Client: My target is a helix-turn-helix domain-containing protein from Actinomycetes, possibly just one domain of it, and my binder is a nanobody.

Target sequence: MITSSLTHEELLRLPAIVDLSTAARALGVGRTKAYELAKQDLFPCSVLRIGTSYRVRTADLLRLVGIERHGADQEDPSDRTGG

Starting nanobody: QVQLVESGGGLVQPGGSLRLSCAASGSIASYGIIGWYRQAPGKQRELVAHISSGGRTGYADSVKGRFTISRDNAKNTVYLQMNSLKPEDTAVYYCNEVIALFDGDFIVFRPLNGSWGQGTQVTVSS

Predicted starting complex, target first:
């Protein structure tokens, strides 16, 4: 289950590209687990490697949070109308 | 919103081959993991293969050695090459985004959301 540690407003104020720690908070994933997923190429969205750093596009995080709100884990069938 | 469209299904004899395509309406470079699922009549949908943005793959035991998942970012398409097909592979095949989660020390894969495309029917019979 993914629950963001950031509010909707905080998410919208993020820079266009964020570090992996911030991305983990946005997706409600523990920092250690987020790094492990990134190392295994299993992070929930594409991860940019810039030098030795992992970076994530905020647009991808916003897409994922919106998909999660449509019932990714908590409610399989929360297909949404009126979105 | 995310639009993944399945194609390539059909009727094939046992031992035959098919290649399924999962075409995305946007760039698949942004997606983390794409998975192929299948659902036979009266059964639950099951993940058969997945591929990450960097090309890491995984397979259900029932299809290992027979199915190969691949992705072509230039064509915004993920493929499932199915060889040595068996009647038990008969199902509607779907692609969807997949997330990896830790369950203790294990990584489990779940569909990102409950929205599914139309799927593509694969029928393996004489």
């Amino acid at each position: 289950m993914i629950t963001s540690s950031l509010t909707h407003e905080e998410l919208l104020r993020l820079p266009a590209i964020v570090d992996l720690s911030t991305a983990a908070r946005a997706l409600g994933v523990g920092r250690t687990k987020a790094y492990e997923l990134a190392k295994q190429d299993l992070f929930p969205c594409s991860v940019l490697r810039i030098g030795t750093s992992y970076r994530v596009r905020t647009a991808d995080l916003l897409r994922l949070v919106g998909i999660e709100r449509h019932g990714a884990d908590q409610e399989d069938p929360s297909d949404r109308t009126g979105g | 919103q995310v639009q993944l469209v399945e194609s390539g299904g059909g009727l094939v004899q046992p031992g035959g081959s098919l290649r399924l395509s999962c075409a995305a309406s946007g760039s698949i470079a942004s997606y983390g993991i794409i998975g192929w699922y299948r659902q036979a009549p009266g059964k639950q949908r099951e993940l058969v293969a997945h591929i990450s943005s960097g090309g890491r793959t995984g397979y259900a035991d029932s299809v290992k050695g027979r199915f190969t998942i691949s992705r072509d970012n230039a064509k915004n398409t993920v493929y499932l090459q199915m060889n040595s097909l068996k009647p038990e592979d008969t199902a509607v095949y779907y692609c969807n985004e997949v997330i990896a989660l830790f369950d203790g020390d294990f990584i489990v894969f779940r569909p990102l959301n409950g929205s599914w495309g139309q799927g593509t029917q694969v029928t393996v019979s004489s």

Where does the nanobody sit?

Consultant: Its site centres on the target loop from D41 to S46 and the neighbouring helices, mixing exposed hydrophobic side chains, charges and accessible backbone. Numbering is sequential along each chain, not an antibody scheme. Every structure and binding verdict here is computed rather than measured.

Client: Would ordering S53N with G114K give me a better binder than I have now?

Consultant: Yes, a better one is predicted. In CDR2, S53 hydrogen-bonds to target D41, whereas N53 rests against target S46, and the pose shifts. Position 114 in CDR3 makes no lasting contact either way. Neither mutation can take sole credit, and both carry forward as the current lead.

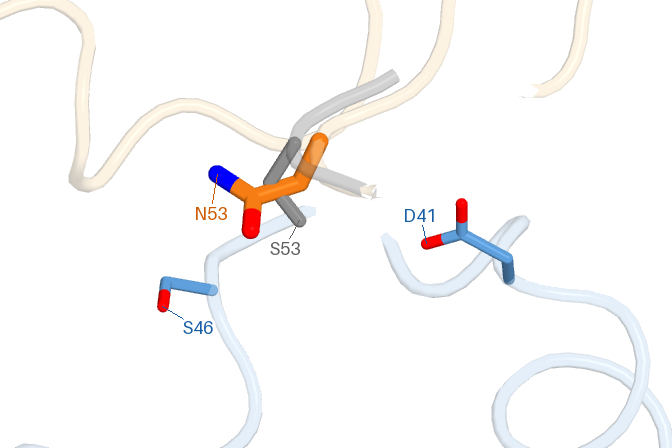
S53N beside target D41 and S46, with the old side chain gray, the new one orange and target residues blue. Dashes in these pictures mark polar contacts in a single prediction; the text counts only contacts that most of the models share.

Client: Does R56Y with A100F damage binding?

Consultant: It does; predicted binding suffers badly. R56 in CDR2 hydrogen-bonds to the backbone and side chain of target Q40 and leans on L42, while A100 in CDR3 grazes target L37 and L42. The variant has no reliable placement, so lost hydrogen bonds and crowding by the new rings are only possible causes.

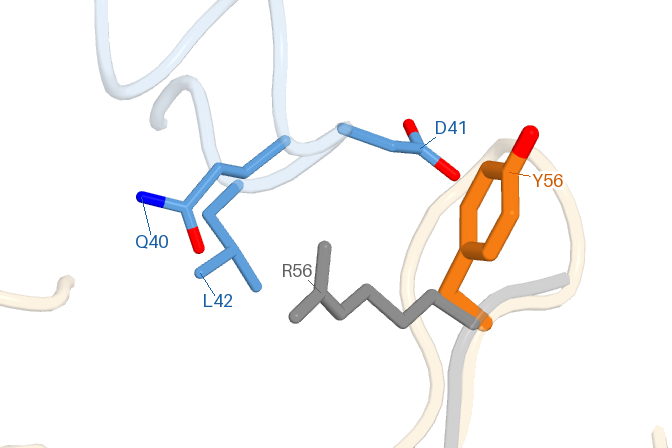
R56Y laid onto the earlier pose, near target Q40, D41 and L42.

Client: Is G32R with F102A predicted to strengthen or weaken binding?

Consultant: To weaken it greatly. G32 in CDR1 makes a backbone-to-backbone hydrogen bond with target P44, and F102 in CDR3 covers target K33, E36 and L37. No dependable pose emerges. Arginine may not fit where the backbones meet, and alanine gives up the ring's broad surface, but this step cannot separate those effects.

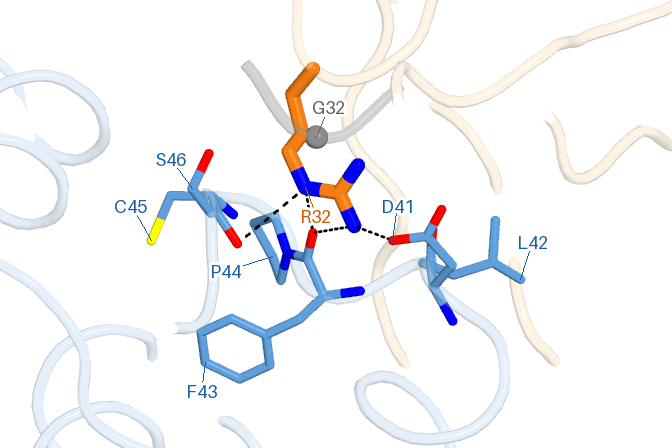
G32R beside the target loop from D41 to S46.

Client: Does L101M bind more tightly than the current lead?

Consultant: No, it is modelled to bind about as tightly. L101 in CDR3 has no consistent target partner, and methionine merely brushes target M1. Exchanging similar hydrophobic residues at the fringe seems to matter little, so L101 stays.

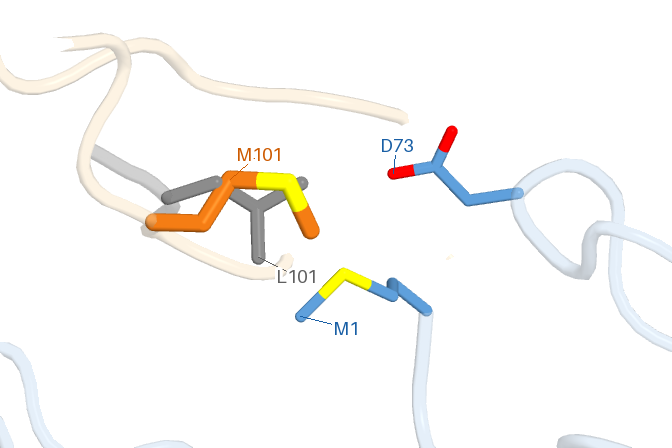
L101M near target M1 and D73, with the old binder laid onto the new pose.

Client: Would G55S with F109E be a better binder to order?

Consultant: No, it is expected to be worse. F109 in CDR3 lies against target L42, which glutamate hardly reaches. Position 55 in CDR2 skims target D41 either way. Binder S52 also loses its hydrogen bond to the target's D41 backbone, and binder R56 one to target Q40. A charge plausibly makes a poor cover for leucine, though G55S may contribute.

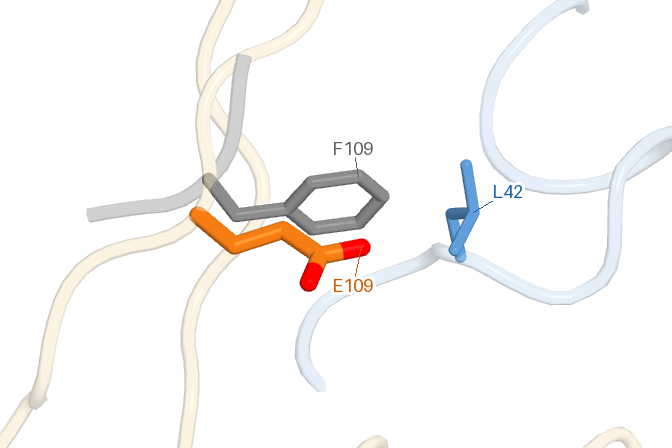
F109E beside target L42.

Client: Assess whether E97L with F102P harms binding.

Consultant: It does, severely, in the prediction. In CDR3, E97 forms a salt bridge with target R63, and F102 lies across target K33, E36 and L37. The variant cannot be placed with confidence. Leucine cannot pair with a charge, and proline is smaller than phenylalanine and constrains the loop, so either could hurt.

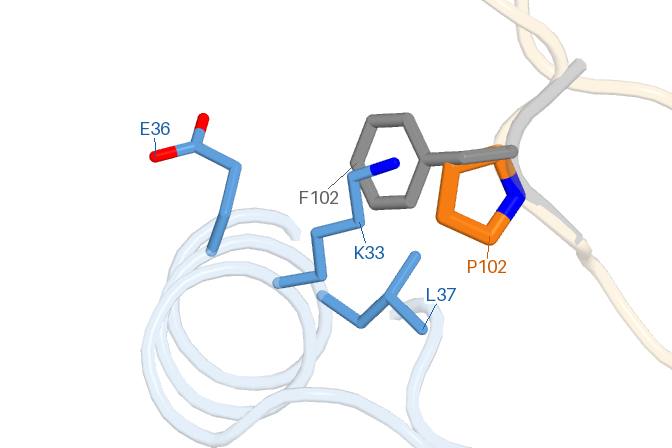
F102P laid onto the earlier pose, near target K33, E36 and L37.

Client: Should G104A with L112I strengthen or weaken binding?

Consultant: It is predicted to weaken it. Both lie in CDR3. Position 104 only grazes target K33, before and after. L112 lightly touches target M1 and L64, while isoleucine settles against I67 instead. These contacts don't explain the decline.

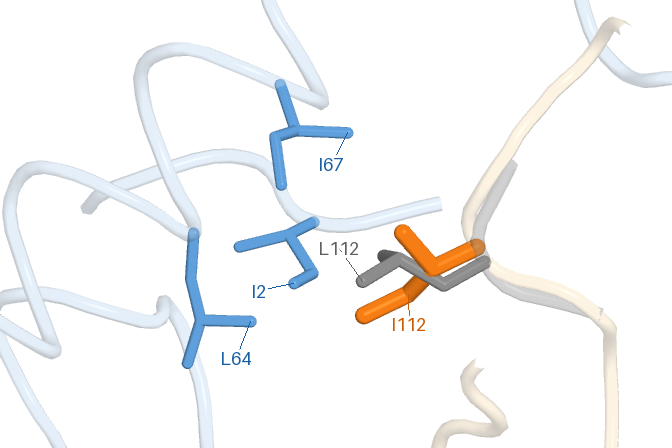
L112I near target I2, L64 and I67, with the old binder laid onto the new pose.

Client: Does F102Q hold the target more tightly than the current lead?

Consultant: No, less tightly, as computed. The ring's packing against target K33, E36 and L37 dwindles to glancing contact with K33 and E36, and binder R56 loses a hydrogen bond to target Q40. This single mutation suggests the patch prefers a broad nonpolar partner. Even lysine and glutamate have carbon stems that a ring can cover.

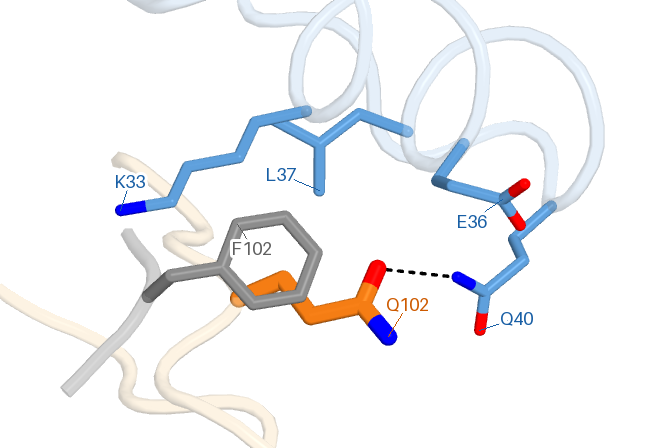
F102Q beside target K33, E36, L37 and Q40.

Client: Would ordering S30N with G54R get me a better binder?

Consultant: Yes, according to the prediction. In CDR1, N30 keeps serine's backbone bond to target S46, adds a hydrogen bond to R57 and rests on D60. In CDR2, R54 keeps glycine's backbone bond to target D41 and adds packing against D41 and R49, despite R49's like charge. The longer side chains may help by reaching more surface. Both join the current lead.

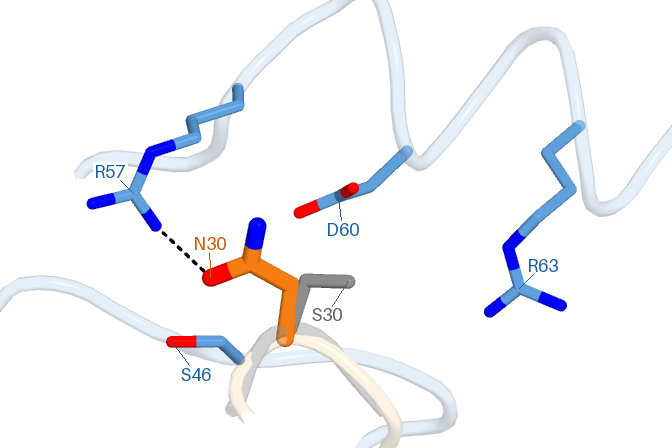
S30N among target S46, R57, D60 and R63.

Client: Is G32W with R54N damaging?

Consultant: It is; modelled binding falls sharply. In the current lead, G32 bonds to the backbone of target P44, and R54 engages target D41 and R49. The variant has no trustworthy pose. As with G32R, bulk at position 32 is a suspect, but a second mutation again clouds the reading.

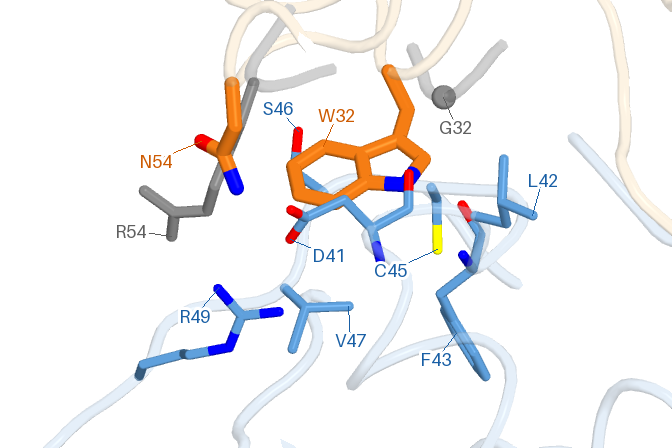
G32W and R54N near target D41, L42, S46 and R49.

Client: Is A100V expected to strengthen or weaken binding?

Consultant: It is expected to weaken it greatly. Alanine just skims target L37 and L42, while valine presses against both. Binder I107 loses its contact with target L42, and binder R110 gains one with target M1. The branched side chain may disturb how CDR3 fits around that leucine, though the contacts hardly explain so large a drop.

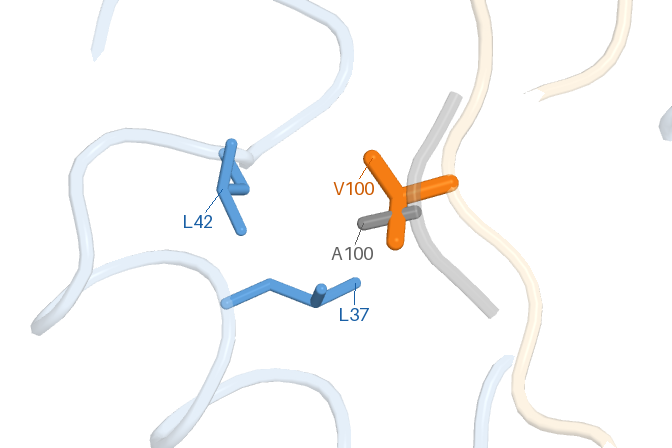
A100V beside target L37 and L42.

Client: Does Y31E with R56T bind more tightly than the current lead?

Consultant: No, predicted binding is looser. Y31 in CDR1 leans on target R63; glutamate instead bonds through its backbone to target S46 and forms a salt bridge with R57, but sits near negatively charged D60. T56 trades arginine's bonds to target Q40 for one to D41. Binder N53 gains a bond to target S46, yet binder N30 and G32 lose theirs to target S46, R57 and P44. The new bonds apparently don't repay the losses.

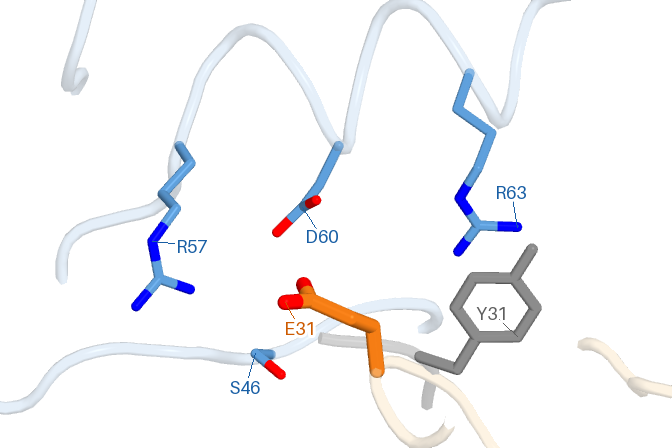
Y31E among target S46, R57, D60 and R63.

Client: Would I get a better binder by ordering N30S with N53S?

Consultant: No, a worse one is predicted. S30 keeps the backbone bond to target S46 and hydrogen-bonds to D60, but gives up asparagine's bond to R57 and packing on D60. S53 exchanges contact with target S46 for a bond to D41. Both mutations restore starting residues, so at least one asparagine seems useful.

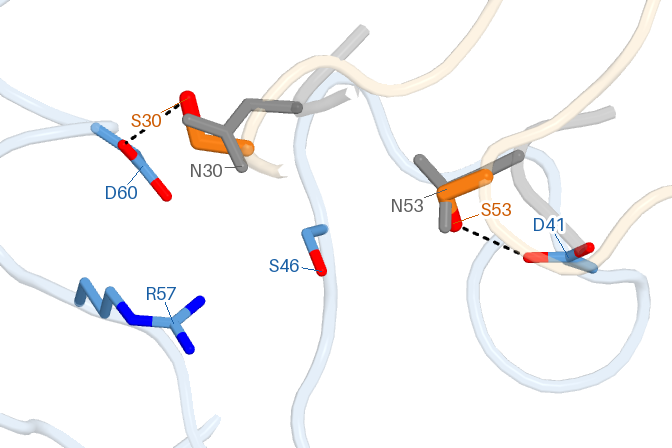
N30S and N53S near target D41, S46, R57 and D60.

Client: Assess whether G32F alone damages binding.

Consultant: It does; computed binding suffers heavily. Phenylalanine contacts target C45, D60 and R63, but glycine's backbone bond to target P44 disappears and the pose moves. Binder N30 loses its bonds to target S46 and R57, and new packing by binder I107 and L112 on target L37 and L64 doesn't compensate. Together with the arginine and tryptophan variants, this suggests that bulk here keeps the backbones apart.

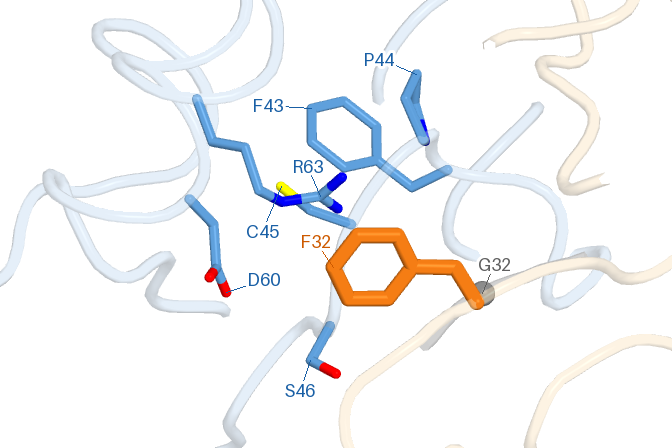
G32F near target P44, C45, D60 and R63, with the old binder laid onto the new pose.

Client: Does F102P by itself strengthen or weaken binding?

Consultant: It is predicted to weaken it. Proline still meets target K33 and L37 but misses E36, which again suggests that the ring's breadth matters. The decline is milder than with E97L alongside, hinting that the salt bridge counts too, although the two steps start from different designs.

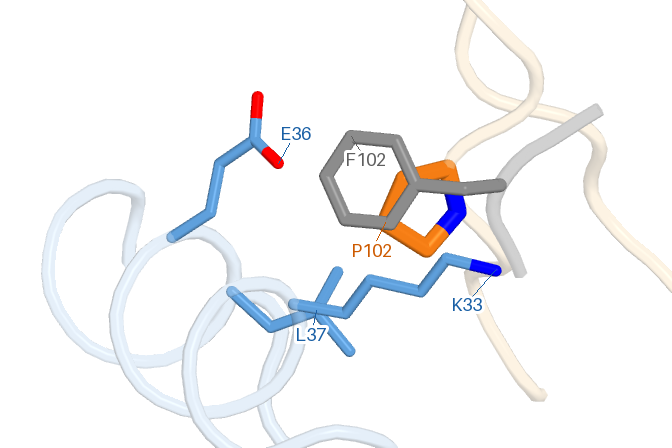
F102P beside target K33, E36 and L37.

Client: Is Y31W a tighter binder than the current lead?

Consultant: Yes, it is modelled as tighter. Tryptophan lies against target R63, as tyrosine does, while binder N30 loses its hydrogen bond to target R57. A larger aromatic face may suit arginine's flat, charged group better, though the contacts alone don't establish that. W31 enters the current lead.

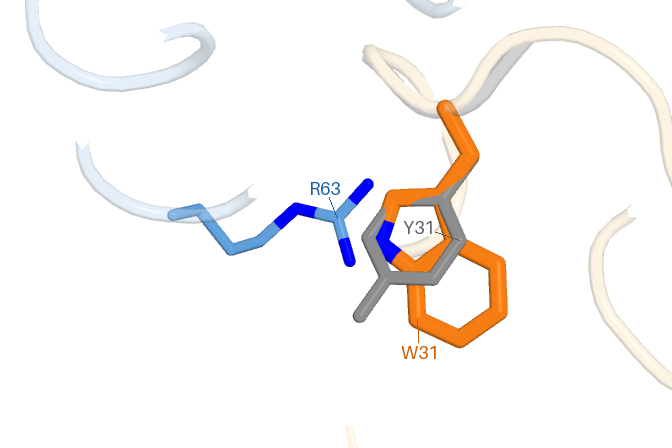
Y31W beside target R63, with the old binder laid onto the new pose.

Client: Would ordering I33P with S52T improve on what I have?

Consultant: No, the prediction is an equivalent binder. Proline in CDR1 retains isoleucine's contact with target L42, and threonine in CDR2 retains serine's hydrogen bond and packing with target D41. Binder R110 gains a salt bridge to target E68, and binder K114 meets target G71, without evident benefit. Neither mutation is kept.

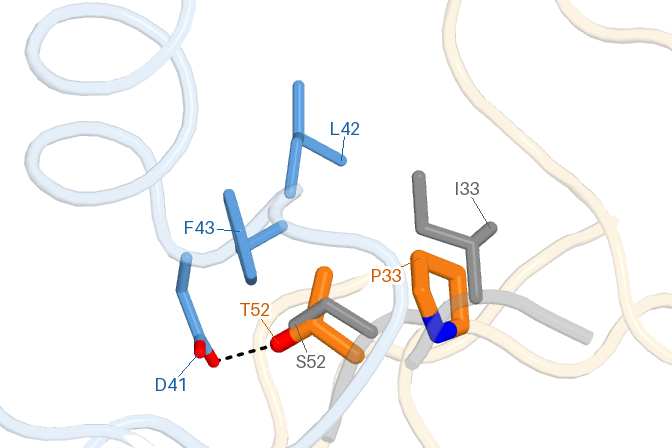
S52T and I33P near target D41, L42 and F43.

Client: Does S52T alone hurt binding?

Consultant: It doesn't; predicted binding is stable. Both residues hydrogen-bond to and rest against target D41, presumably because each offers a small hydroxyl side chain. Binder R56 loses its packing against target Q40 at no clear cost. S52 stays.

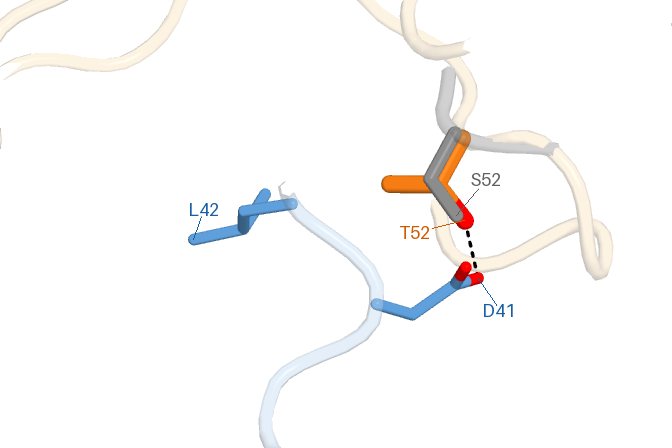
S52T beside target D41 and L42.

Client: Which design comes out best overall?

Consultant: The one carrying S30N, Y31W, S53N, G54R and G114K. It is predicted to bind far better than the start, with a confidently modelled interface.

Final sequence: QVQLVESGGGLVQPGGSLRLSCAASGSIANWGIIGWYRQAPGKQRELVAHISNRGRTGYADSVKGRFTISRDNAKNTVYLQMNSLKPEDTAVYYCNEVIALFDGDFIVFRPLNKSWGQGTQVTVSS

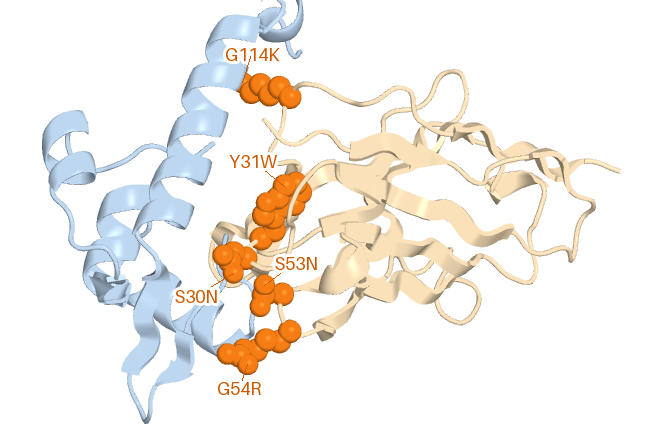
The whole final complex, with the target pale blue, the binder pale orange and side chains that differ from the start as orange spheres.

Client: What does this target want from a binder?

Consultant: The predictions favor close backbone pairing with the target loop, binder N30 with target S46 and binder G32 with target P44. Beside that, they favor tryptophan at 31 against target R63, the only gain traced to a single mutation, with binder E97 supplying the opposite charge.

In CDR2, they favor a small hydroxyl at 52 for target D41. Asparagines at 30 and 53 and arginines at 54 and 56 belong to the preferred design, though their evidence comes from paired mutations. Nonpolar cover completes the interface: binder I33, I107 and F109 around target L42, and the ring of binder F102 across target K33, E36 and L37.

They disfavor bulk at 32, even valine at 100, a smaller or polar residue at 102 and probably a negative charge at 109. Extra contacts seem a poor bargain when they cost the backbone pairing or the packing around target L42.